Q: What are the target and the starting binder?

A: The target is a protein of the isochorismatase/nicotinamidase family, and the binder is a 63-residue minibinder.

Target sequence: MEFDPDTTAVVVVDMQNGFCHQEGSLYAPASEDAIDPCVELIDRAGEMGASVVYTRDVHTDEQFEDAHYYDEFDRWGEHVLEGTWDAELVAKLKSRDADLIVEKHTYDAFHETQLDGWLTAHGIDDLLICGTLANVCVLHTAGSAGLRDYRPLLVEDAVGYLEEDHREYALEHADWLFGEVMDRESIAFA

Starting binder sequence: PVEYFELDLKHSKNFDEDDFEYYKKNFKTEEEKELFEKLEIVFEEFKDSSNEELVKQLLEVLQ

Q: Where does the binder sit?

A: Its first two helices and the loop between them meet the target. Helix 1 lies along target W85, reaching H21 and E23 as well as A91 and K94. The loop touches target E32 and K92, and helix 2 covers target K92, K94 and S95. All structures and binding effects here are computed, not measured in a laboratory.

Each trial is compared with the reference, the best design so far, which is initially the starting binder.

Q: Trial 1 changes N to M at position 14, in the binder's loop. What happens?

A: The backbone of N14 forms a hydrogen bond with target K92. The mutation is predicted to impair binding, and the variant has no reliable placement on the target. A backbone bond needs no particular side chain, so that contact alone does not explain the loss. Asparagine may help shape the loop.

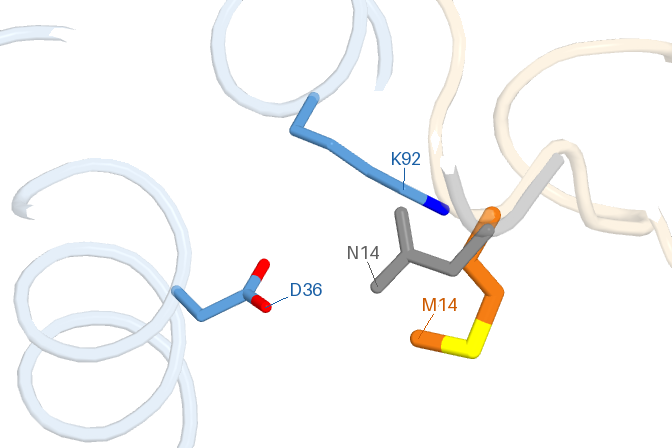
N to M at position 14 near target D36 and K92, with the old side chain gray, the new one orange and target residues blue. Dashes in these pictures mark polar contacts in a single prediction; the text goes by what most predictions agree on, which may be fewer bonds.

Q: And N to K at position 14, in trial 2?

A: Starting from the same backbone bond to target K92, this is predicted to be very harmful. No dependable pose emerges. Besides any effect on loop shape, lysine may bring a repelling positive charge close to K92.

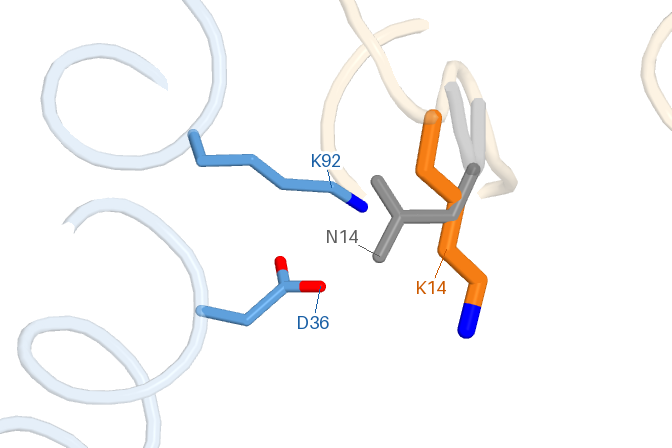
N to K at position 14, overlaid on the reference pose, with target D36 and K92.

Q: What about trial 3, D to T at position 18 in helix 2?

A: D18 only grazes target S95 and R96. Threonine is predicted to improve binding, and this design becomes the reference. T18 rests against both residues, while binder D16 and D19 gain salt bridges to R96. An uncharged side chain may settle here more easily, leaving the neighboring acids to pair with the arginine.

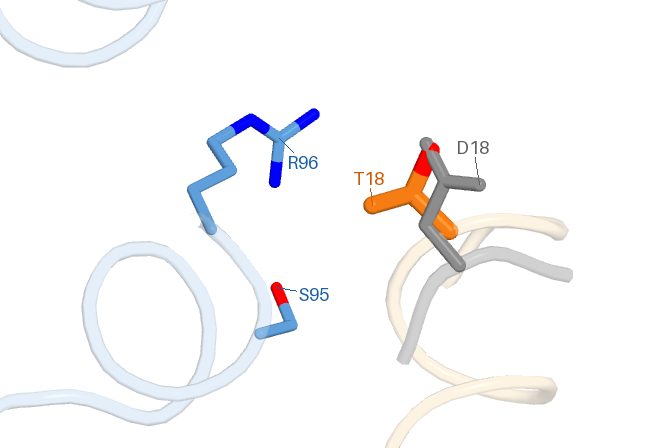
D to T at position 18, with target S95 and R96.

Q: Trial 4 combines H to Y at position 11 with T to D at position 18. How does it fare?

A: H11, in helix 1, lies against target H21, E23 and W85 and hydrogen-bonds to E23. T18 touches target S95 and R96. Together the mutations are predicted to impair binding severely, leaving the binder's position uncertain. The pair undoes the previous mutation, and tyrosine may also crowd the histidine's niche, but their shares cannot be separated.

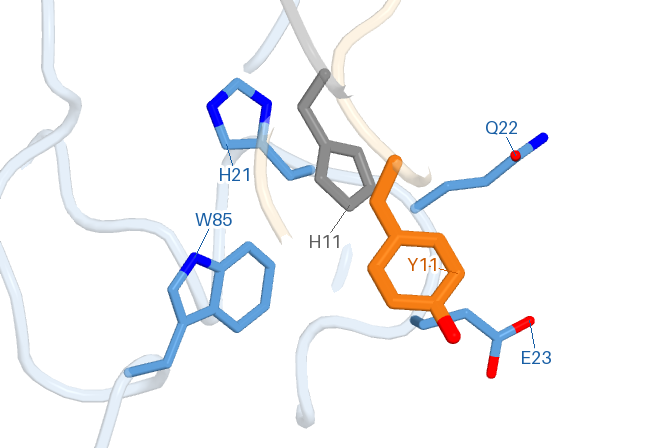
H to Y at position 11, with target H21, Q22, E23 and W85.

Q: Trial 5 makes K to R at position 13 and D to E at position 19. What follows?

A: K13, in the loop, forms a salt bridge with target E32. D19, in helix 2, lies against target K92 and S95, with salt bridges to K92 and R96 and a hydrogen bond to S95. The pair is predicted to be helpful and enters the reference.

R13 leans on E32 and bridges to both E32 and D33. E19 keeps the K92 contacts and reaches target A91, but lets go of S95 and R96. Both mutations preserve charge while extending reach, which may suit these partners, though neither can be credited alone.

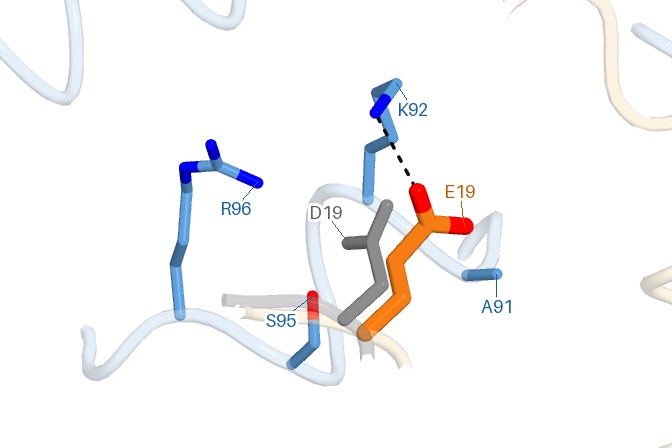
D to E at position 19, with target A91, K92, S95 and R96.

Q: In trial 6, what does R to I at position 13 do?

A: R13 pairs with target E32 and D33. Replacing it is predicted to impair binding greatly, and no clear bound arrangement is found. Isoleucine offers no positive charge to these two acids, which probably explains the loss.

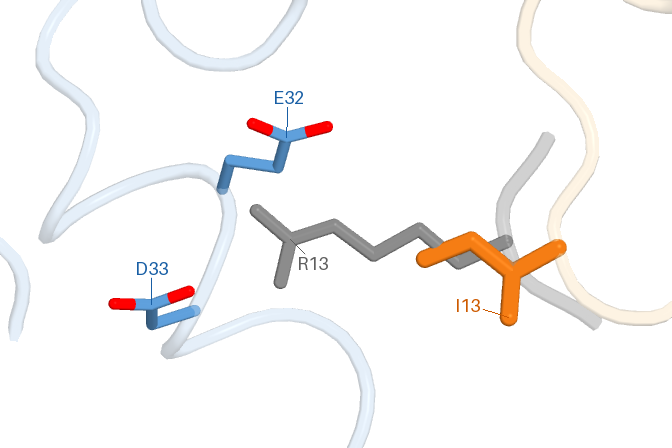
R to I at position 13, with target E32 and D33.

Q: Trial 7 is E to A at position 19. What is the result?

A: E19 touches target A91 and K92 and forms a salt bridge with K92. Alanine is predicted to be very harmful. It retains only the A91 contact, and helix 1 changes its grip: binder L7, D8 and K10 gain backbone hydrogen bonds with target H21, while D8 leaves A91 and H11 leaves H21 and W85. The missing salt bridge may have helped hold the whole binder in register.

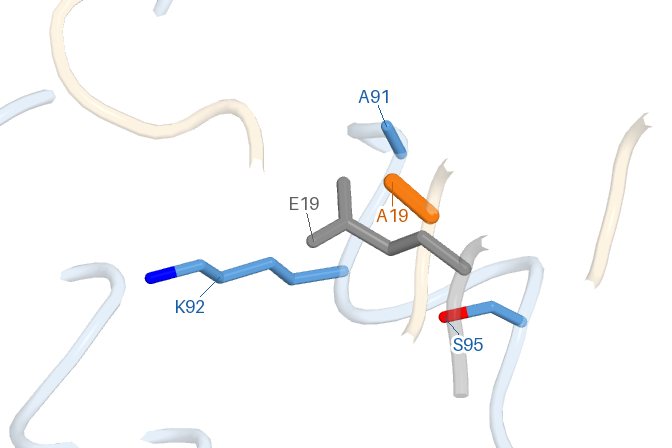
E to A at position 19, with target A91, K92 and S95.

Q: How about S to T at position 12, in trial 8?

A: S12, in the loop, has no consistent contact with the target. The mutation is predicted to improve binding and is carried forward. T12 nestles against target A91 and K92. Binder E19 gains a hydrogen bond to S95 and a salt bridge to R96, although N14 loses hydrogen bonds to target D36 and K92. The added methyl group probably fills a small gap while the hydroxyl is kept.

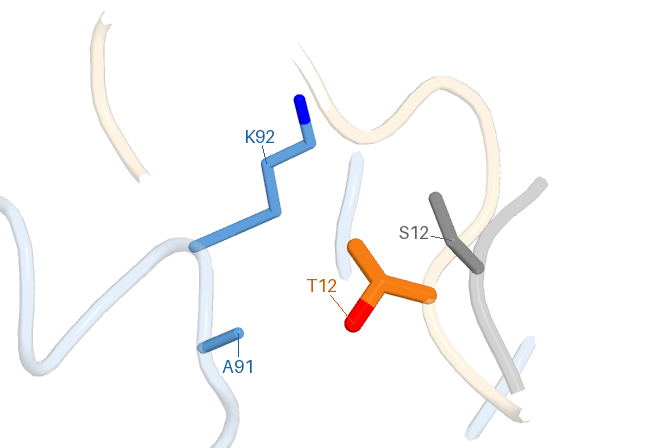
S to T at position 12, with target A91 and K92.

Q: Trial 9 changes D to N at position 8, in helix 1. What happens there?

A: D8 hydrogen-bonds to target W85, touches A91 and forms a salt bridge with K94. A large impairment of binding is predicted, with no trustworthy pose. Asparagine is nearly the same size but neutral, which points to the charge as the important feature.

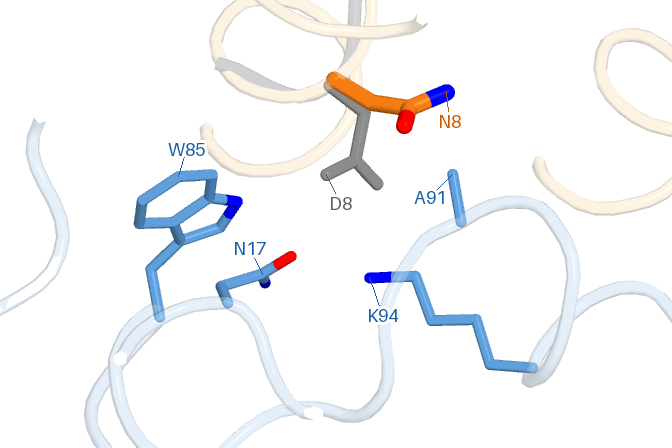
D to N at position 8, overlaid on the reference pose, with target N17, W85, A91 and K94.

Q: And trial 10, with T to V at position 12 and F to L at position 15?

A: Both are loop residues. T12 sits against target A91 and K92, and F15 just brushes K92. The combination is predicted to be very harmful, and the binder finds no definite seat. Valine removes a hydroxyl and leucine removes a ring that might support the loop. Either could be responsible.

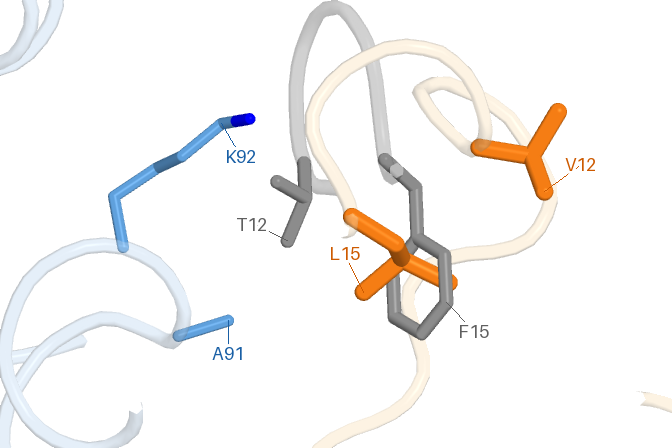
T to V at position 12 and F to L at position 15, overlaid on the reference pose, with target A91 and K92.

Q: Trial 11 pairs D to T at position 8 with Y to I at position 22. What comes of it?

A: D8 engages target W85, A91 and K94, while Y22, in helix 2, lies against target K94 and S95. These mutations are predicted to impair binding sharply, and the pose is unresolved. Both alter partners of K94, removing a charge and a ring, so the blame cannot be assigned to one.

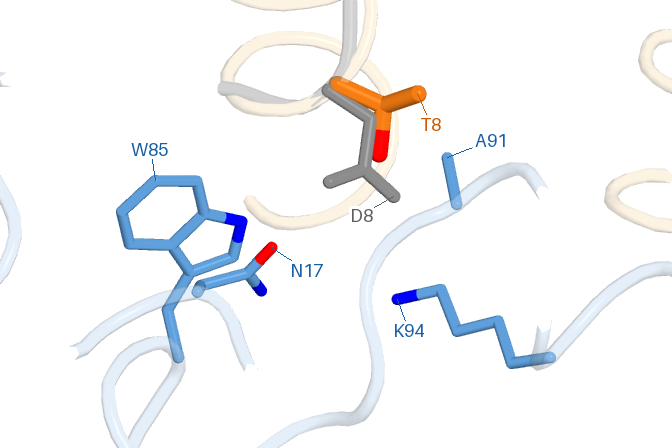
D to T at position 8, overlaid on the reference pose, with target N17, W85, A91 and K94.

Q: What does T to H at position 18 do in trial 12?

A: T18 contacts target S95 and R96. Histidine is predicted to be harmless but brings no clear gain, so the reference keeps threonine. H18 touches only R96, and binder E19 now rests against S95. The position seems to accept quite different shapes, provided perhaps that they are largely uncharged.

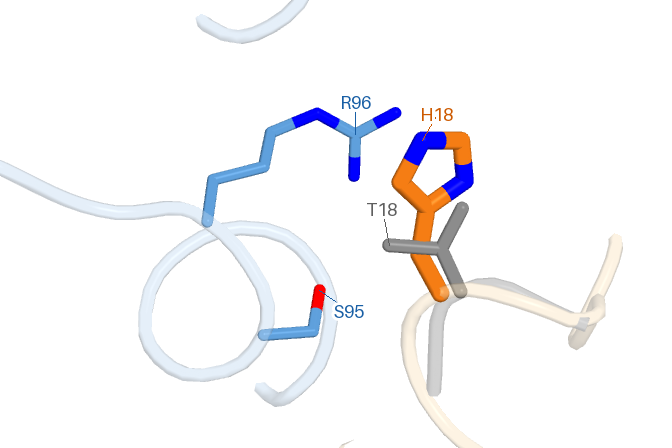
T to H at position 18, with target S95 and R96.

Q: Trial 13 is Y to N at position 22. How does that go?

A: Y22 covers target K94 and S95. The mutation is predicted to be highly harmful, and the complex cannot be modelled with confidence. A small polar amide probably cannot replace the broad surface that a ring lays against the lysine's hydrocarbon chain.

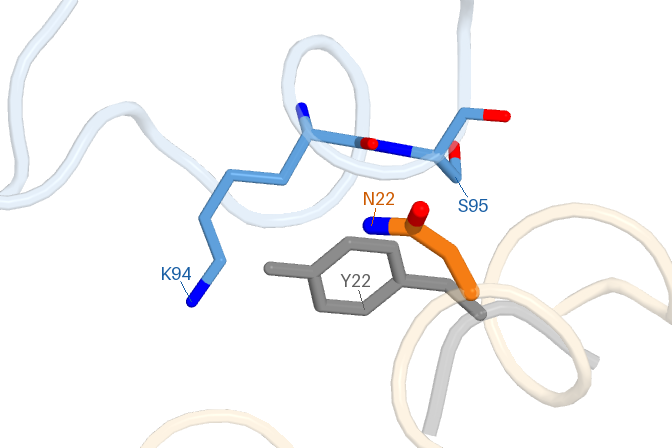
Y to N at position 22, with target K94 and S95.

Q: And Y to F at position 22, in trial 14?

A: This changes the same partner of target K94 and S95, and is predicted to leave binding about the same. The reference keeps tyrosine. F22 maintains both contacts, while binder E19 gains contact with S95 and Y23 no longer leans on K94. The ring appears to matter more than its hydroxyl.

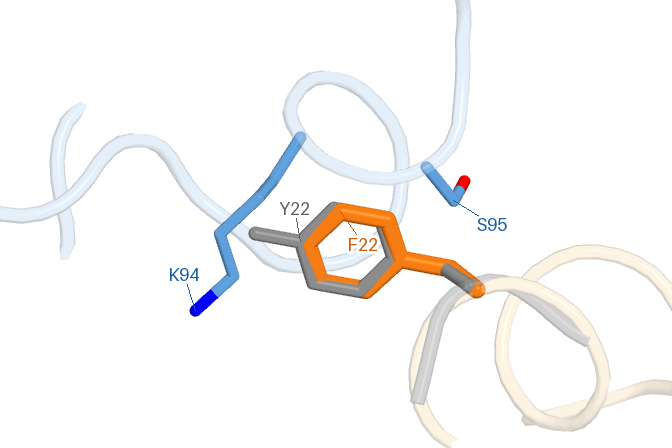
Y to F at position 22, with target K94 and S95.

Q: Trial 15 changes D to S at position 8. What is the effect?

A: In place of the aspartate that meets target W85, A91 and K94, serine is predicted to impair binding heavily. No convincing pose remains. Serine can form hydrogen bonds but, like asparagine and threonine, cannot form the salt bridge to K94, the likely common cause.

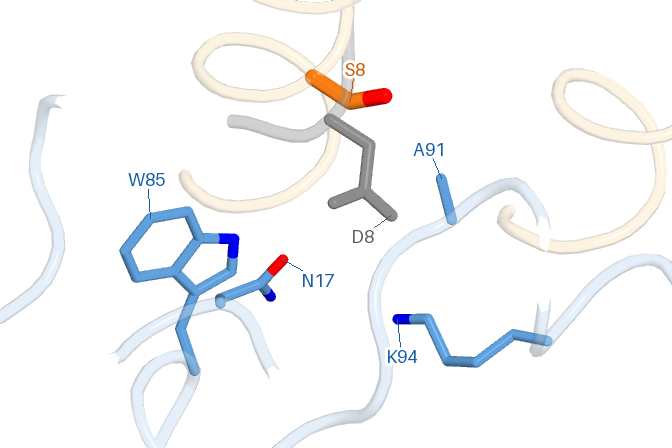
D to S at position 8, with target N17, W85, A91 and K94.

Q: What about L to R at position 7, in trial 16?

A: L7, in helix 1, rests on target W85. Arginine is predicted to be very harmful, even though R7 still touches W85 and adds a salt bridge to target E23. The contacts do not explain this result. Possibly an exposed salt bridge is a poor trade for leucine's nonpolar fit against the tryptophan.

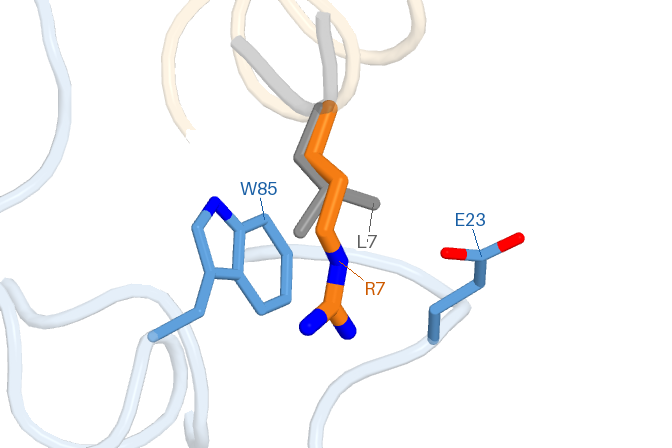
L to R at position 7, with target E23 and W85.

Q: In trial 17, position 19 goes from E to R. What happens?

A: E19 now touches target A91 and K92, bridges to K92 and R96, and hydrogen-bonds to S95. The charge reversal is predicted to impair binding severely, with no reliable placement. Arginine would face two positive residues, probably turning attraction into repulsion.

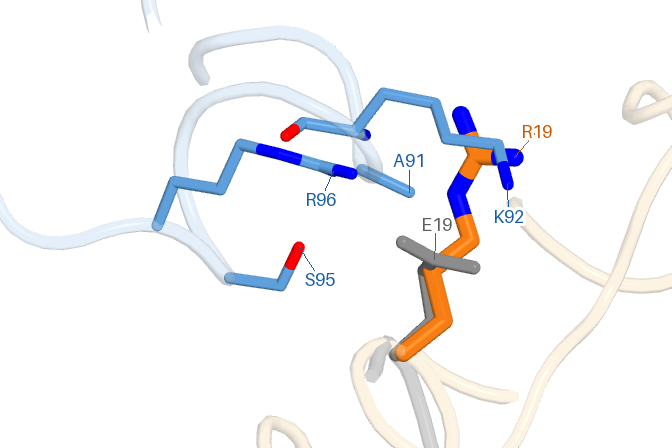
E to R at position 19, overlaid on the reference pose, with target A91, K92, S95 and R96.

Q: Trial 18 is Y to R at position 22. How does it fare?

A: Y22 lies against target K94 and S95. This mutation is predicted to be strongly harmful, and the bound arrangement is left in doubt. Arginine is long but has no aromatic ring, and its charge may also be unwelcome beside K94.

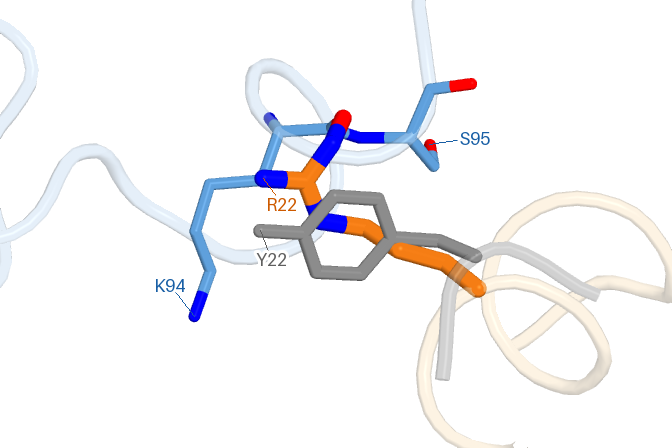
Y to R at position 22, with target K94 and S95.

Q: Which design is best overall?

A: The design from trial 8. It carries S to T at position 12, K to R at position 13, D to T at position 18 and D to E at position 19. It is predicted to bind far better than the starting binder, and its interface is modelled with confidence.

Final binder sequence: PVEYFELDLKHTRNFDETEFEYYKKNFKTEEEKELFEKLEIVFEEFKDSSNEELVKQLLEVLQ

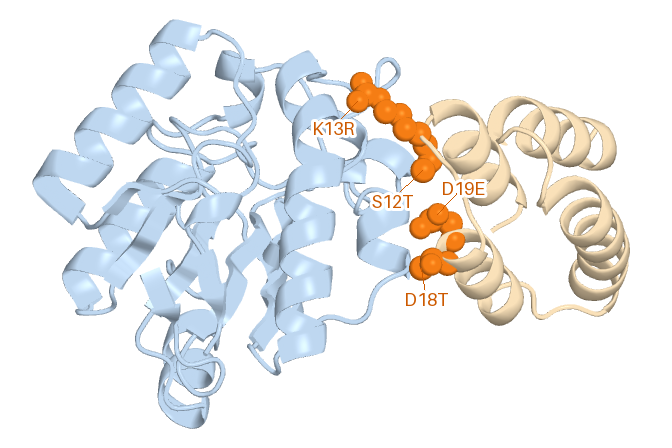
The final complex, with the target pale blue, the binder pale orange and the side chains that differ from the start as orange spheres.

Q: What does this target want from a binder?

A: The predictions favor matched charges at three binder positions: aspartate at 8 for target K94, an acid at 19 for K92 and R96, and a positive residue at 13 for E32 and D33. Around target W85, they favor leucine at 7, alongside Y4, which was never varied, and H11, which was changed only in a pair.

They also favor an aromatic ring at binder position 22 against target K94 and S95, threonine at 12 against A91 and K92, and threonine or histidine at 18 beside R96. Asparagine is preferred at 14, where the backbone still bonds to K92 in the final design.

The predictions argue against removing the charges at binder positions 8, 13 and 19, losing the ring at 22, or placing a positive side chain at 7, 14, 19 or 22.